Target, a bacterial RNA-binding protein or one domain of it: MAQTEHNDVILESTITCPHCGHQQLERMPVNACVHFYDCVGCGQMLRPRPGDCCVFCSYGSVKCPSCQ

Starting minibinder, 89 residues: SAMRRIVDLIGRALKDPRAREIAEEVAREVEEIYPPFIESFVNGEPKGDMIVSSAIRQMLQKLYKVPEEDIEEIVRAVKEYFKEKLRNS

Structure prediction before any mutation:
């Protein structure tokens, strides 16, 4: 089970791949932003959309901890 | 120049004739994706520094296989490149 901090930082996010639509629940790192993510469904390497801080902000159900 | 520094560090780390191309690709990726965060990265502010530094590390490690021991010096050189760029704009 993911631990959630008392101050409402959420550590789980579901990435939806923009290429194949595969949805994957991931636990986000707390002290790092993810620039590259390999889609579990199709294998394509995702990078953030311009202006976003990480792949979770671009394609995830929840923004990364740094951007919450 | 600060770009020359990045090129020299990558060239020594990889012994790869593409060092300038790699350095320019790293800088271009930062400029494409992270414009809102560049100033805070340069100033060492925690959020922007983590965002942009993490991205540079991942580029160096995942795409170019730069040895772990060389990465932080290159990240600092990229920071100096953007600091110089902001001063000159």
């Amino acid at each position: 089970m993911a631990q959630t901090e008392h101050n409402d930082v959420i550590l789980e996010s579901t990435i939806t791949c923009p290429h194949c639509g595969h949805q994957q629940l991931e636990r986000m790192p707390v002290n790092a932003c993810v620039h590259f993510y390999d889609c579990v469904g199709c294998g394509q390497m995702l990078r953030p959309r311009p202006g976003d801080c990480c792949v979770f902000c671009s394609y995830g159900s929840v923004k990364c901890p740094s951007c919450q | 120049s600060a770009m020359r520094r990045i090129v020299d560090l990558i060239g020594r780390a990889l012994k790869d004739p593409r060092a300038r191309e790699i350095a320019e690709e790293v800088a271009r990726e930062v400029e494409e994706i992270y414009p809102p965060f560049i100033e805070s990265f340069v100033n060492g502010e925690p959020k922007g520094d983590m965002i942009v530094s993490s991205a540079i590390r991942q580029m160096l490690q995942k795409l170019y296989k730069v040895p772990e021991e060389d990465i932080e010096e290159i990240v600092r050189a990229v920071k100096e490149y953007f600091k110089e760029k902001l001063r000159n704009s």

The site centred on a target loop carrying C33, H35 and F36, together with target D38 and M45 in strands and a second target loop running from R47 to C53. Binder helix 2 met target H35 and the second loop, while helix 3 lay along the first loop and reached the strand residues.

All structures and binding outcomes here were predicted, with no experimental measurement behind them. Each candidate was made from the template, the best design so far. Target residues are labelled as such; all others belong to the binder.

## Candidate 1

Y34S/L63M changed both contact helices. Y34 had hydrogen-bonded to target H35 and packed against target H35 and C53, while L63 had touched target F36. The pair was a large predicted loss for binding.

M63 kept its contact, but S34 reached only target G51, and I33 and P36 lost their hold on the second loop. Removing the aromatic ring probably loosened this stretch of helix 2, although M63 may have contributed.

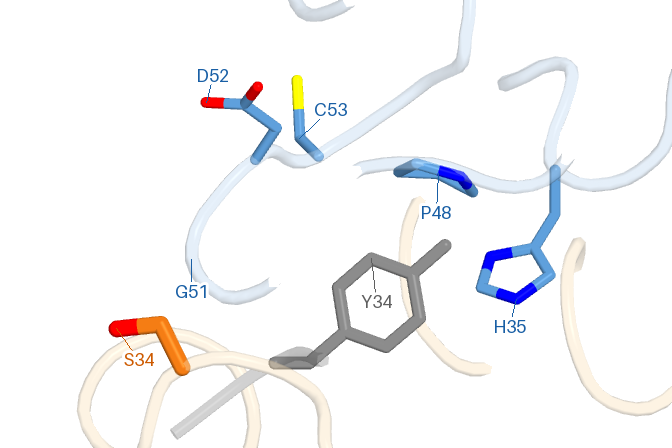
Y34S near target H35, G51 and C53, with the old side chain gray, the new one orange and target residues blue. Throughout, dashed lines are the polar contacts of just the one model drawn; the text follows the consensus of the predictions, so the two can differ.

## Candidate 2

E29R/M59E replaced a helix 2 glutamate that had salt-bridged target R47 and hydrogen-bonded to target H35, and a helix 3 methionine lying against target H35 and F36. All told, the variant was predicted to bind far more weakly.

No reliable pose emerged. Plausibly, R29 repelled target R47, and E59 put a charge where nonpolar packing had been.

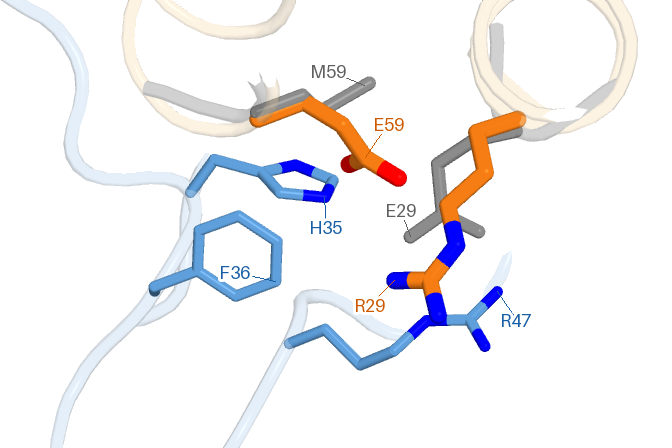
E29R/M59E laid onto the template's pose, beside target H35, F36 and R47.

## Candidate 3

E29K/P36S/K47Y/L63Q altered the salt-bridging glutamate and three residues that had touched target G51, C67 and F36, respectively. Modelled with the target, the variant was seemingly a much weaker binder.

Its placement was uncertain. Charge reversal near target R47 and a polar amide beside target F36 were both possible causes.

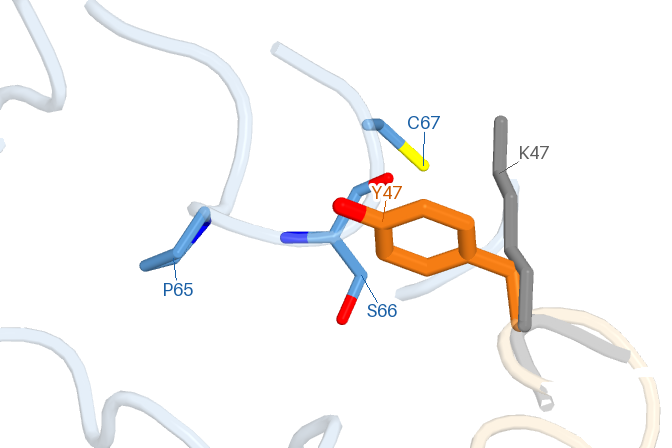
K47Y laid onto the template's pose, beside target P65, S66 and C67.

## Candidate 4

E29W/M50L replaced the partner of target H35 and R47, along with a methionine resting on target N31. The mutations were expected to leave the binder less able to bind.

W29 packed against target F36, M45 and R47, L50 only grazed target S66, and helix 3 gained hydrogen bonds to target H35. These new contacts may have partly offset the missing salt bridge, since the loss was milder than the earlier ones.

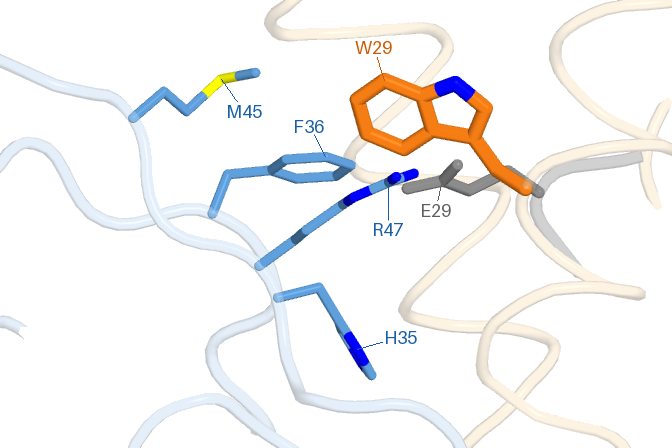
E29W among target H35, F36, M45 and R47.

## Candidate 5

E29Q/Y34V/K62L/L63Y changed both side chains that had hydrogen-bonded to the target H35 ring, plus two lying on target F36. K62 had also salt-bridged target D38. The modelling suggested that this variant might well bind far less tightly than the template.

The complex could not be placed with confidence. Giving up two salt bridges and the Y34 ring was a likely burden.

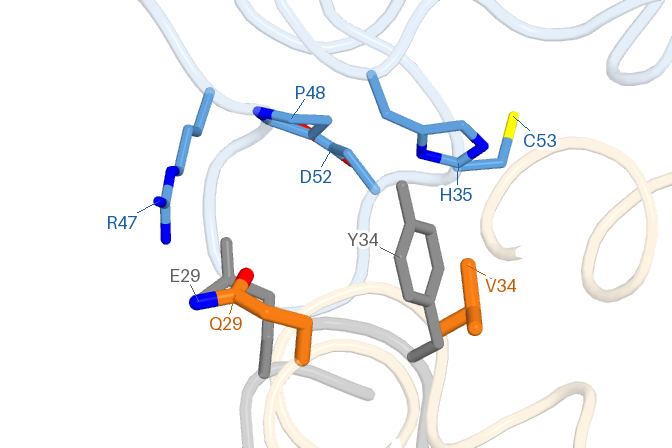
Y34V/E29Q with target H35, R47 and C53.

## Candidate 6

E29Q/L63M made conservative changes opposite target R47 and F36, respectively. With both applied, binding was predicted to weaken sharply.

Q29 hydrogen-bonded to target H35 and R47, and M63 still touched target F36. However, the position 29 salt bridge was gone, and binder R28 now sat close to the like-charged target R47. This suggested that hydrogen bonds could not replace the negative charge, though L63M, shared with candidate 1, remained a suspect.

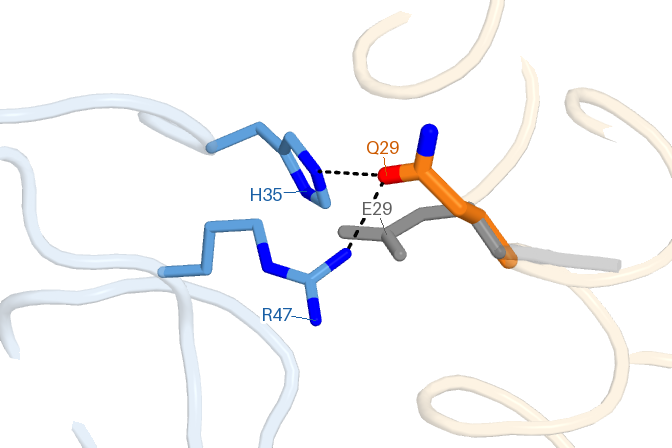
E29Q beside target H35 and R47.

## Candidate 7

E29H/P36A/I51V/K62F removed salt bridges to target R47 and D38, replaced the proline on target G51, and shortened the isoleucine on target C33 and C53. The set was a large loss for computed binding.

Without a trustworthy pose, the effects of lost charge pairing and thinner packing could not be separated.

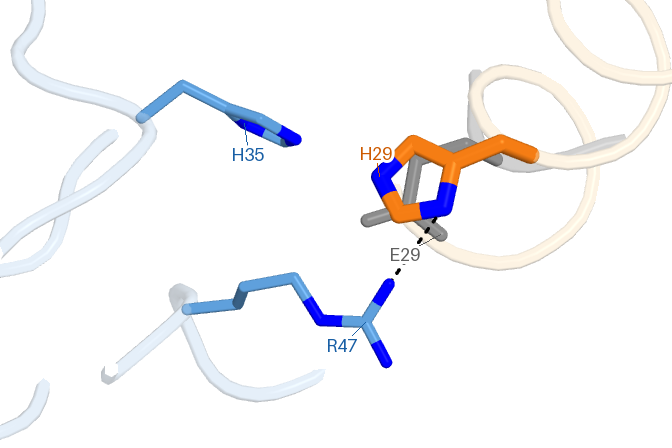
E29H with target H35 and R47.

## Candidate 8

E29Y/K47V/I51L/S54V combined replacement of the glutamate with three helix 3 mutations. K47 had touched target C67, I51 had packed against target C33 and C53, and S54 had brushed target A32 and C33. Overall, the variant bound much more weakly in the prediction.

No dependable geometry was obtained. Tyrosine could not supply the salt bridge, and the reshaped helix 3 face may have fitted poorly.

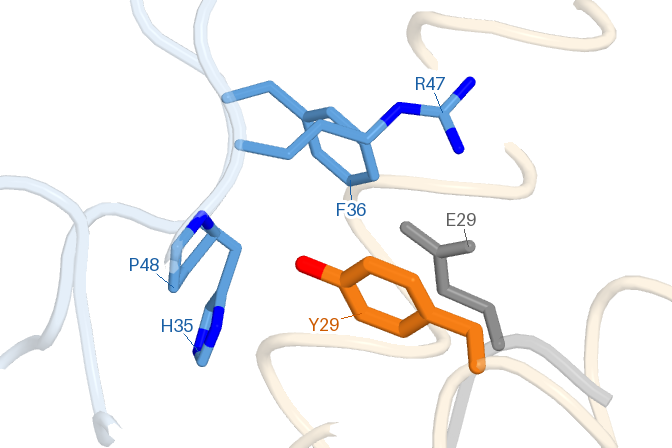
E29Y near target H35, F36, R47 and P48.

## Candidate 9

E29K/K47E reversed two charges, one facing target R47 and the other touching target C67. In the modelled complex, the variant appeared to be a far weaker binder.

The pose shifted. K29 lay on target F36 and M45, close to the positive target R47, while E47 made no steady contact. The hydrogen bonds from I33 to target G51 and Y34 to target H35 disappeared. Repulsion may have helped displace helix 2.

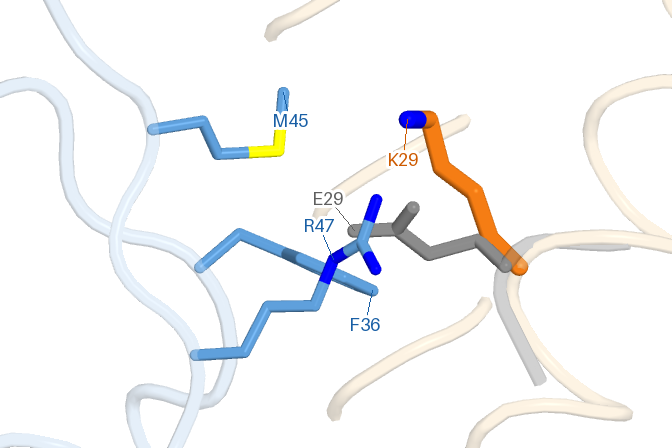
E29K near target F36, M45 and R47, with the old binder laid onto the new pose.

## Candidate 10

F37A/S54V removed a helix 2 ring from target C53 and enlarged the serine skimming target A32 and C33. The pair was predicted to leave the binder much less able to engage the target.

The binding mode was unresolved even with E29 retained. Alanine may have left a gap over target C53, or branched valine may have crowded the first loop.

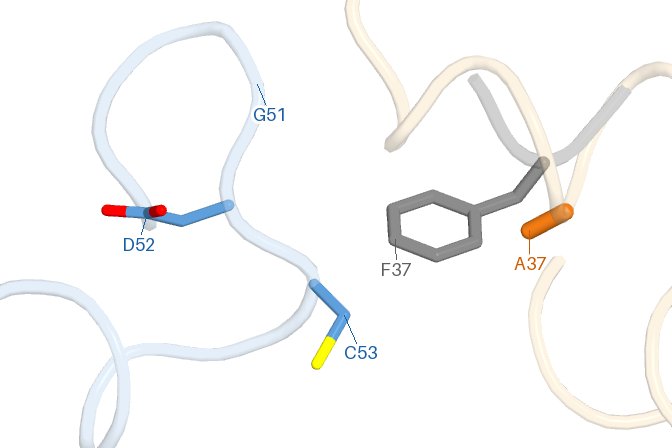
F37A beside target G51, D52 and C53.

## Candidate 11

E29Q/F37L/M50N/M59W changed residues that had met target R47, C53, N31 and the H35 and F36 rings, respectively. As modelled, this variant might well bind much less tightly than the template.

No convincing pose was found. Besides the neutralised glutamate, reduced cover over target C53 and an oversized tryptophan were possible liabilities.

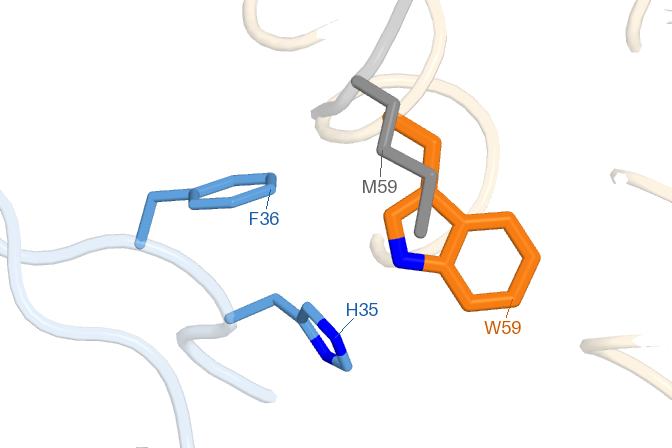
M59W against target H35 and F36.

## Candidate 12

E29A/I51A/A55F/K62R trimmed the partners of target R47 and of target C33 and C53, enlarged the alanine on target H35, and exchanged the base paired with target D38. With these mutations, contact with the target was expected to weaken greatly.

The new contacts were uncertain. R62 preserved its charge, so the two truncations or crowding by F55 seemed likelier causes.

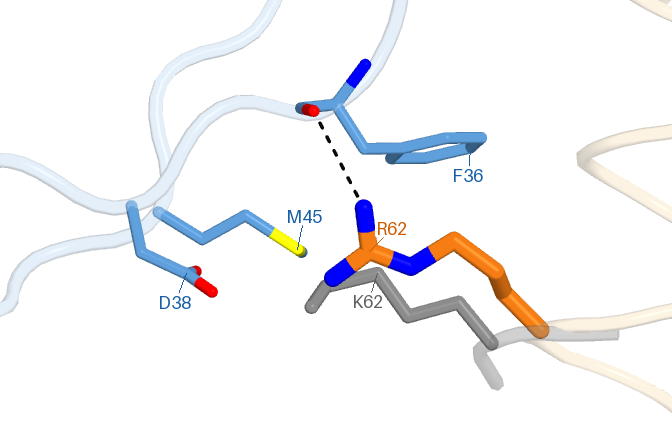
K62R with target F36, D38 and M45.

## Candidate 13

F37L/Q58M/K62E/L63R altered the ring on target C53 and three residues on target F36. Q58 had also hydrogen-bonded to the backbone of target C33, H35 and F36. The combination was a heavy loss for predicted binding.

No firm pose resulted. Methionine could not reproduce the amide's hydrogen bonds, and E62 probably repelled target D38, but neither effect was isolated.

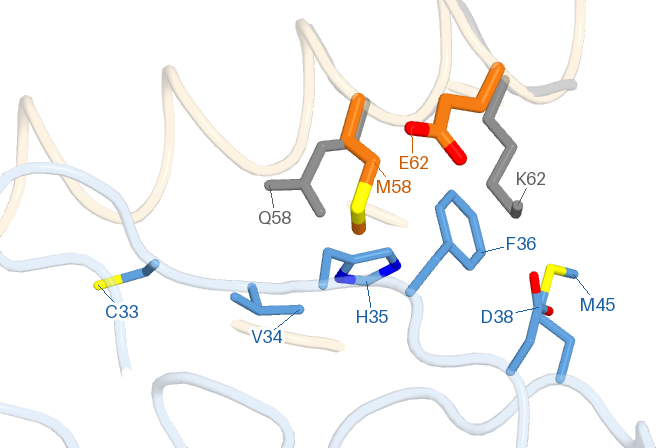
Q58M/K62E laid onto the template's pose, near target C33, H35, F36 and D38.

## Candidate 14

I51K/A55G changed two helix 3 residues one turn apart, the first on target C33 and C53 and the second on target H35. In sum, the variant was computed to bind far more weakly.

Its position on the target remained unclear. Lysine presumably suited the cysteine patch poorly, while glycine removed a packing methyl group and may have destabilised the helix.

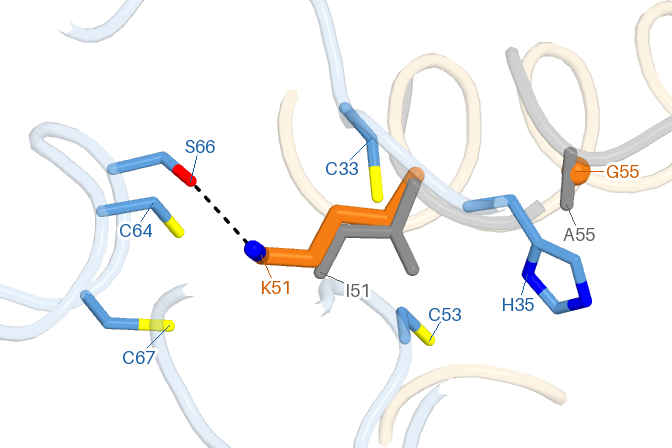
I51K/A55G among target C33, H35, C53 and C67.

## Candidate 15

I33V/Y34H/P36A/Q58E changed three helix 2 residues that had together touched target H35, P48, G51 and C53, plus the backbone-binding glutamine. Modelled in complex, the variant seemed a much weaker binder.

V33 and H34 kept their predecessors' contacts and added others. A36 lost target G51, M59 lost target H35, and E58 no longer bonded to the target C33 backbone. Glutamate lacks glutamine's hydrogen-bond donor and is costly to bury, which may have mattered, but the contacts only partly explained so large a drop.

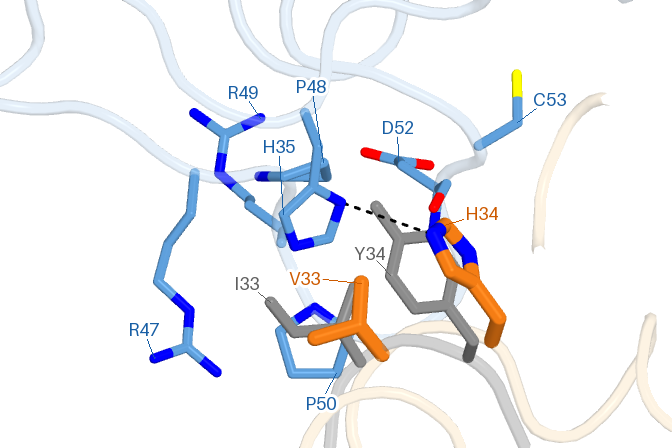
I33V/Y34H with target H35, P48, D52 and C53.

## Candidate 16

M50L/K62R replaced the methionine on target N31 and the lysine that had salt-bridged target D38 while touching target F36 and M45. The pair was predicted to leave the binder better able to bind, and the variant became the template.

L50 reached target C33 as well as N31, and R62 kept the lysine's contacts. Leucine may have packed more snugly, or arginine paired better with the aspartate. Both had appeared in losing candidates, where accompanying mutations could have masked a benefit.

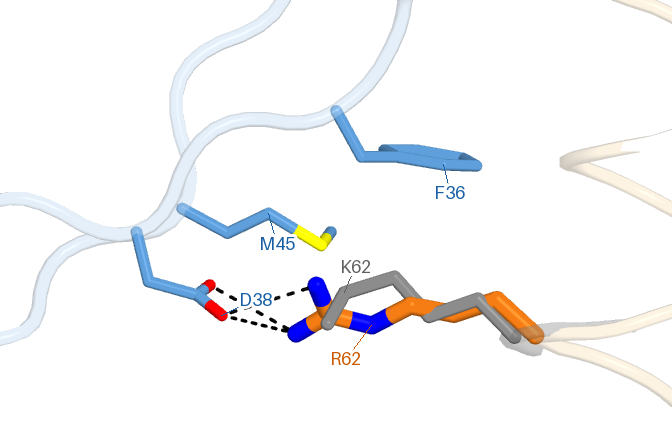
K62R beside target F36, D38 and M45.

## Candidate 17

I33R/P36M/I51K/A55H was made on the M50L/K62R template. I33 and P36 had rested on target P48 and G51, I51 on target C33 and C53, and A55 on target H35. By prediction, the variant might well bind far less tightly than that template.

No credible pose was obtained. Longer or charged side chains probably fitted these close contacts badly, consistent with the earlier I51K candidate.

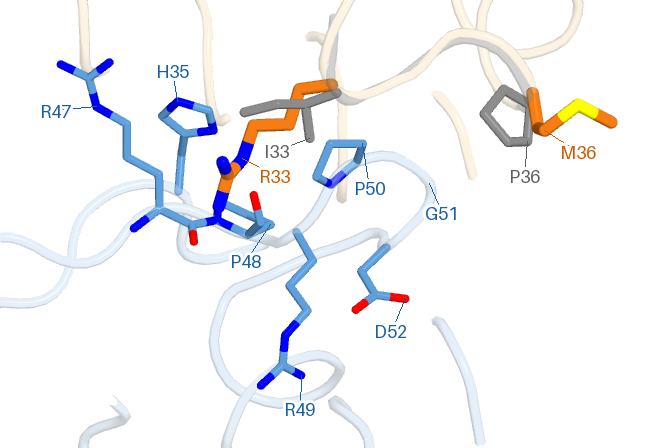
I33R/P36M laid onto the template's pose, near target H35, R47, P48 and G51.

## Candidate 18

I6V/E25N/M59I/V78F placed one mutation in each helix. Only M59, on target H35 and F36, had made steady contact. With all four applied, binding was expected to strengthen, and the variant became the template.

I59 packed against the same two rings, while Q58 lost its backbone hydrogen bond to target F36 and R62 left target M45. The contacts did not explain the gain. A less flexible side chain at 59 or changes within the binder's fold might have contributed.

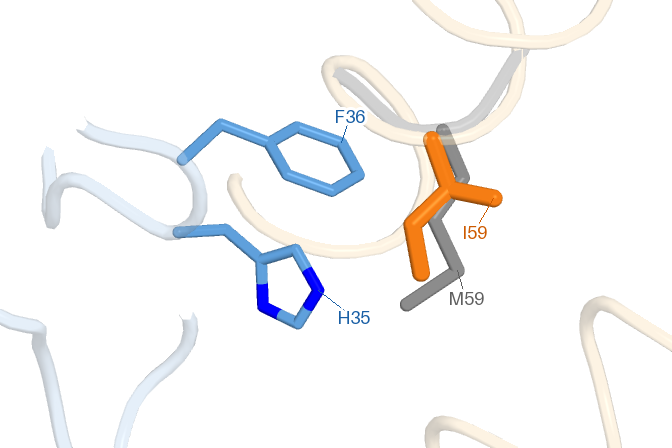
M59I against target H35 and F36.

## The resulting design

Candidate 18 was the best overall, carrying I6V/E25N/M50L/M59I/K62R/V78F, and was predicted to bind far better than the starting design.

Final sequence: SAMRRVVDLIGRALKDPRAREIAENVAREVEEIYPPFIESFVNGEPKGDLIVSSAIRQILQRLYKVPEEDIEEIVRAFKEYFKEKLRNS

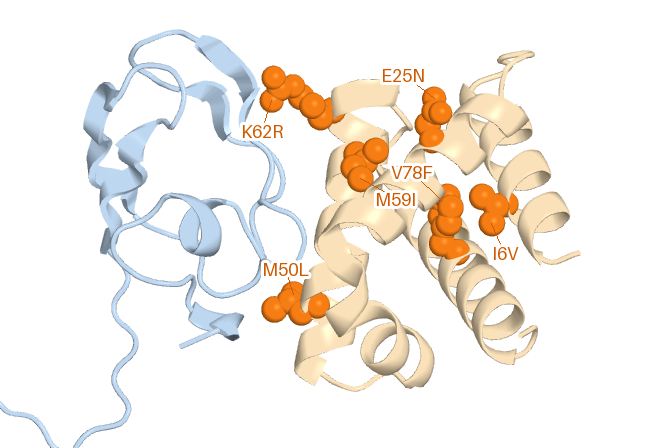
The whole final complex, with the target pale blue, the binder pale orange and side chains that differ from the start as orange spheres.

## What the predictions favored

The confidently modelled final interface combined nonpolar packing with a few polar anchors. The predictions favored an acid at binder position 29 for target R47 and H35, tyrosine at 34 for target H35 and C53, glutamine at 58 for the first loop's backbone, and a base at 62 for target D38.

Around these, they favored I33, P36 and aromatic F37 along the second loop, aliphatic L50 and I51 over target C33, and aliphatic I59 and L63 on target F36. Small S54 and A55 sat against target C33 and H35, respectively.

They disfavored designs that removed or reversed the charge at 29 or 62, shrank the rings at 34 or 37, or replaced Q58. The same held for designs with charge at 33, 51, 59 or 63, or added bulk at 54 or 55. Every candidate carried several mutations, so these preferences remained inferences, with retention of E29 the most often supported. The predicted gains came in candidates whose interface mutations kept each side chain's chemical character and adjusted its shape.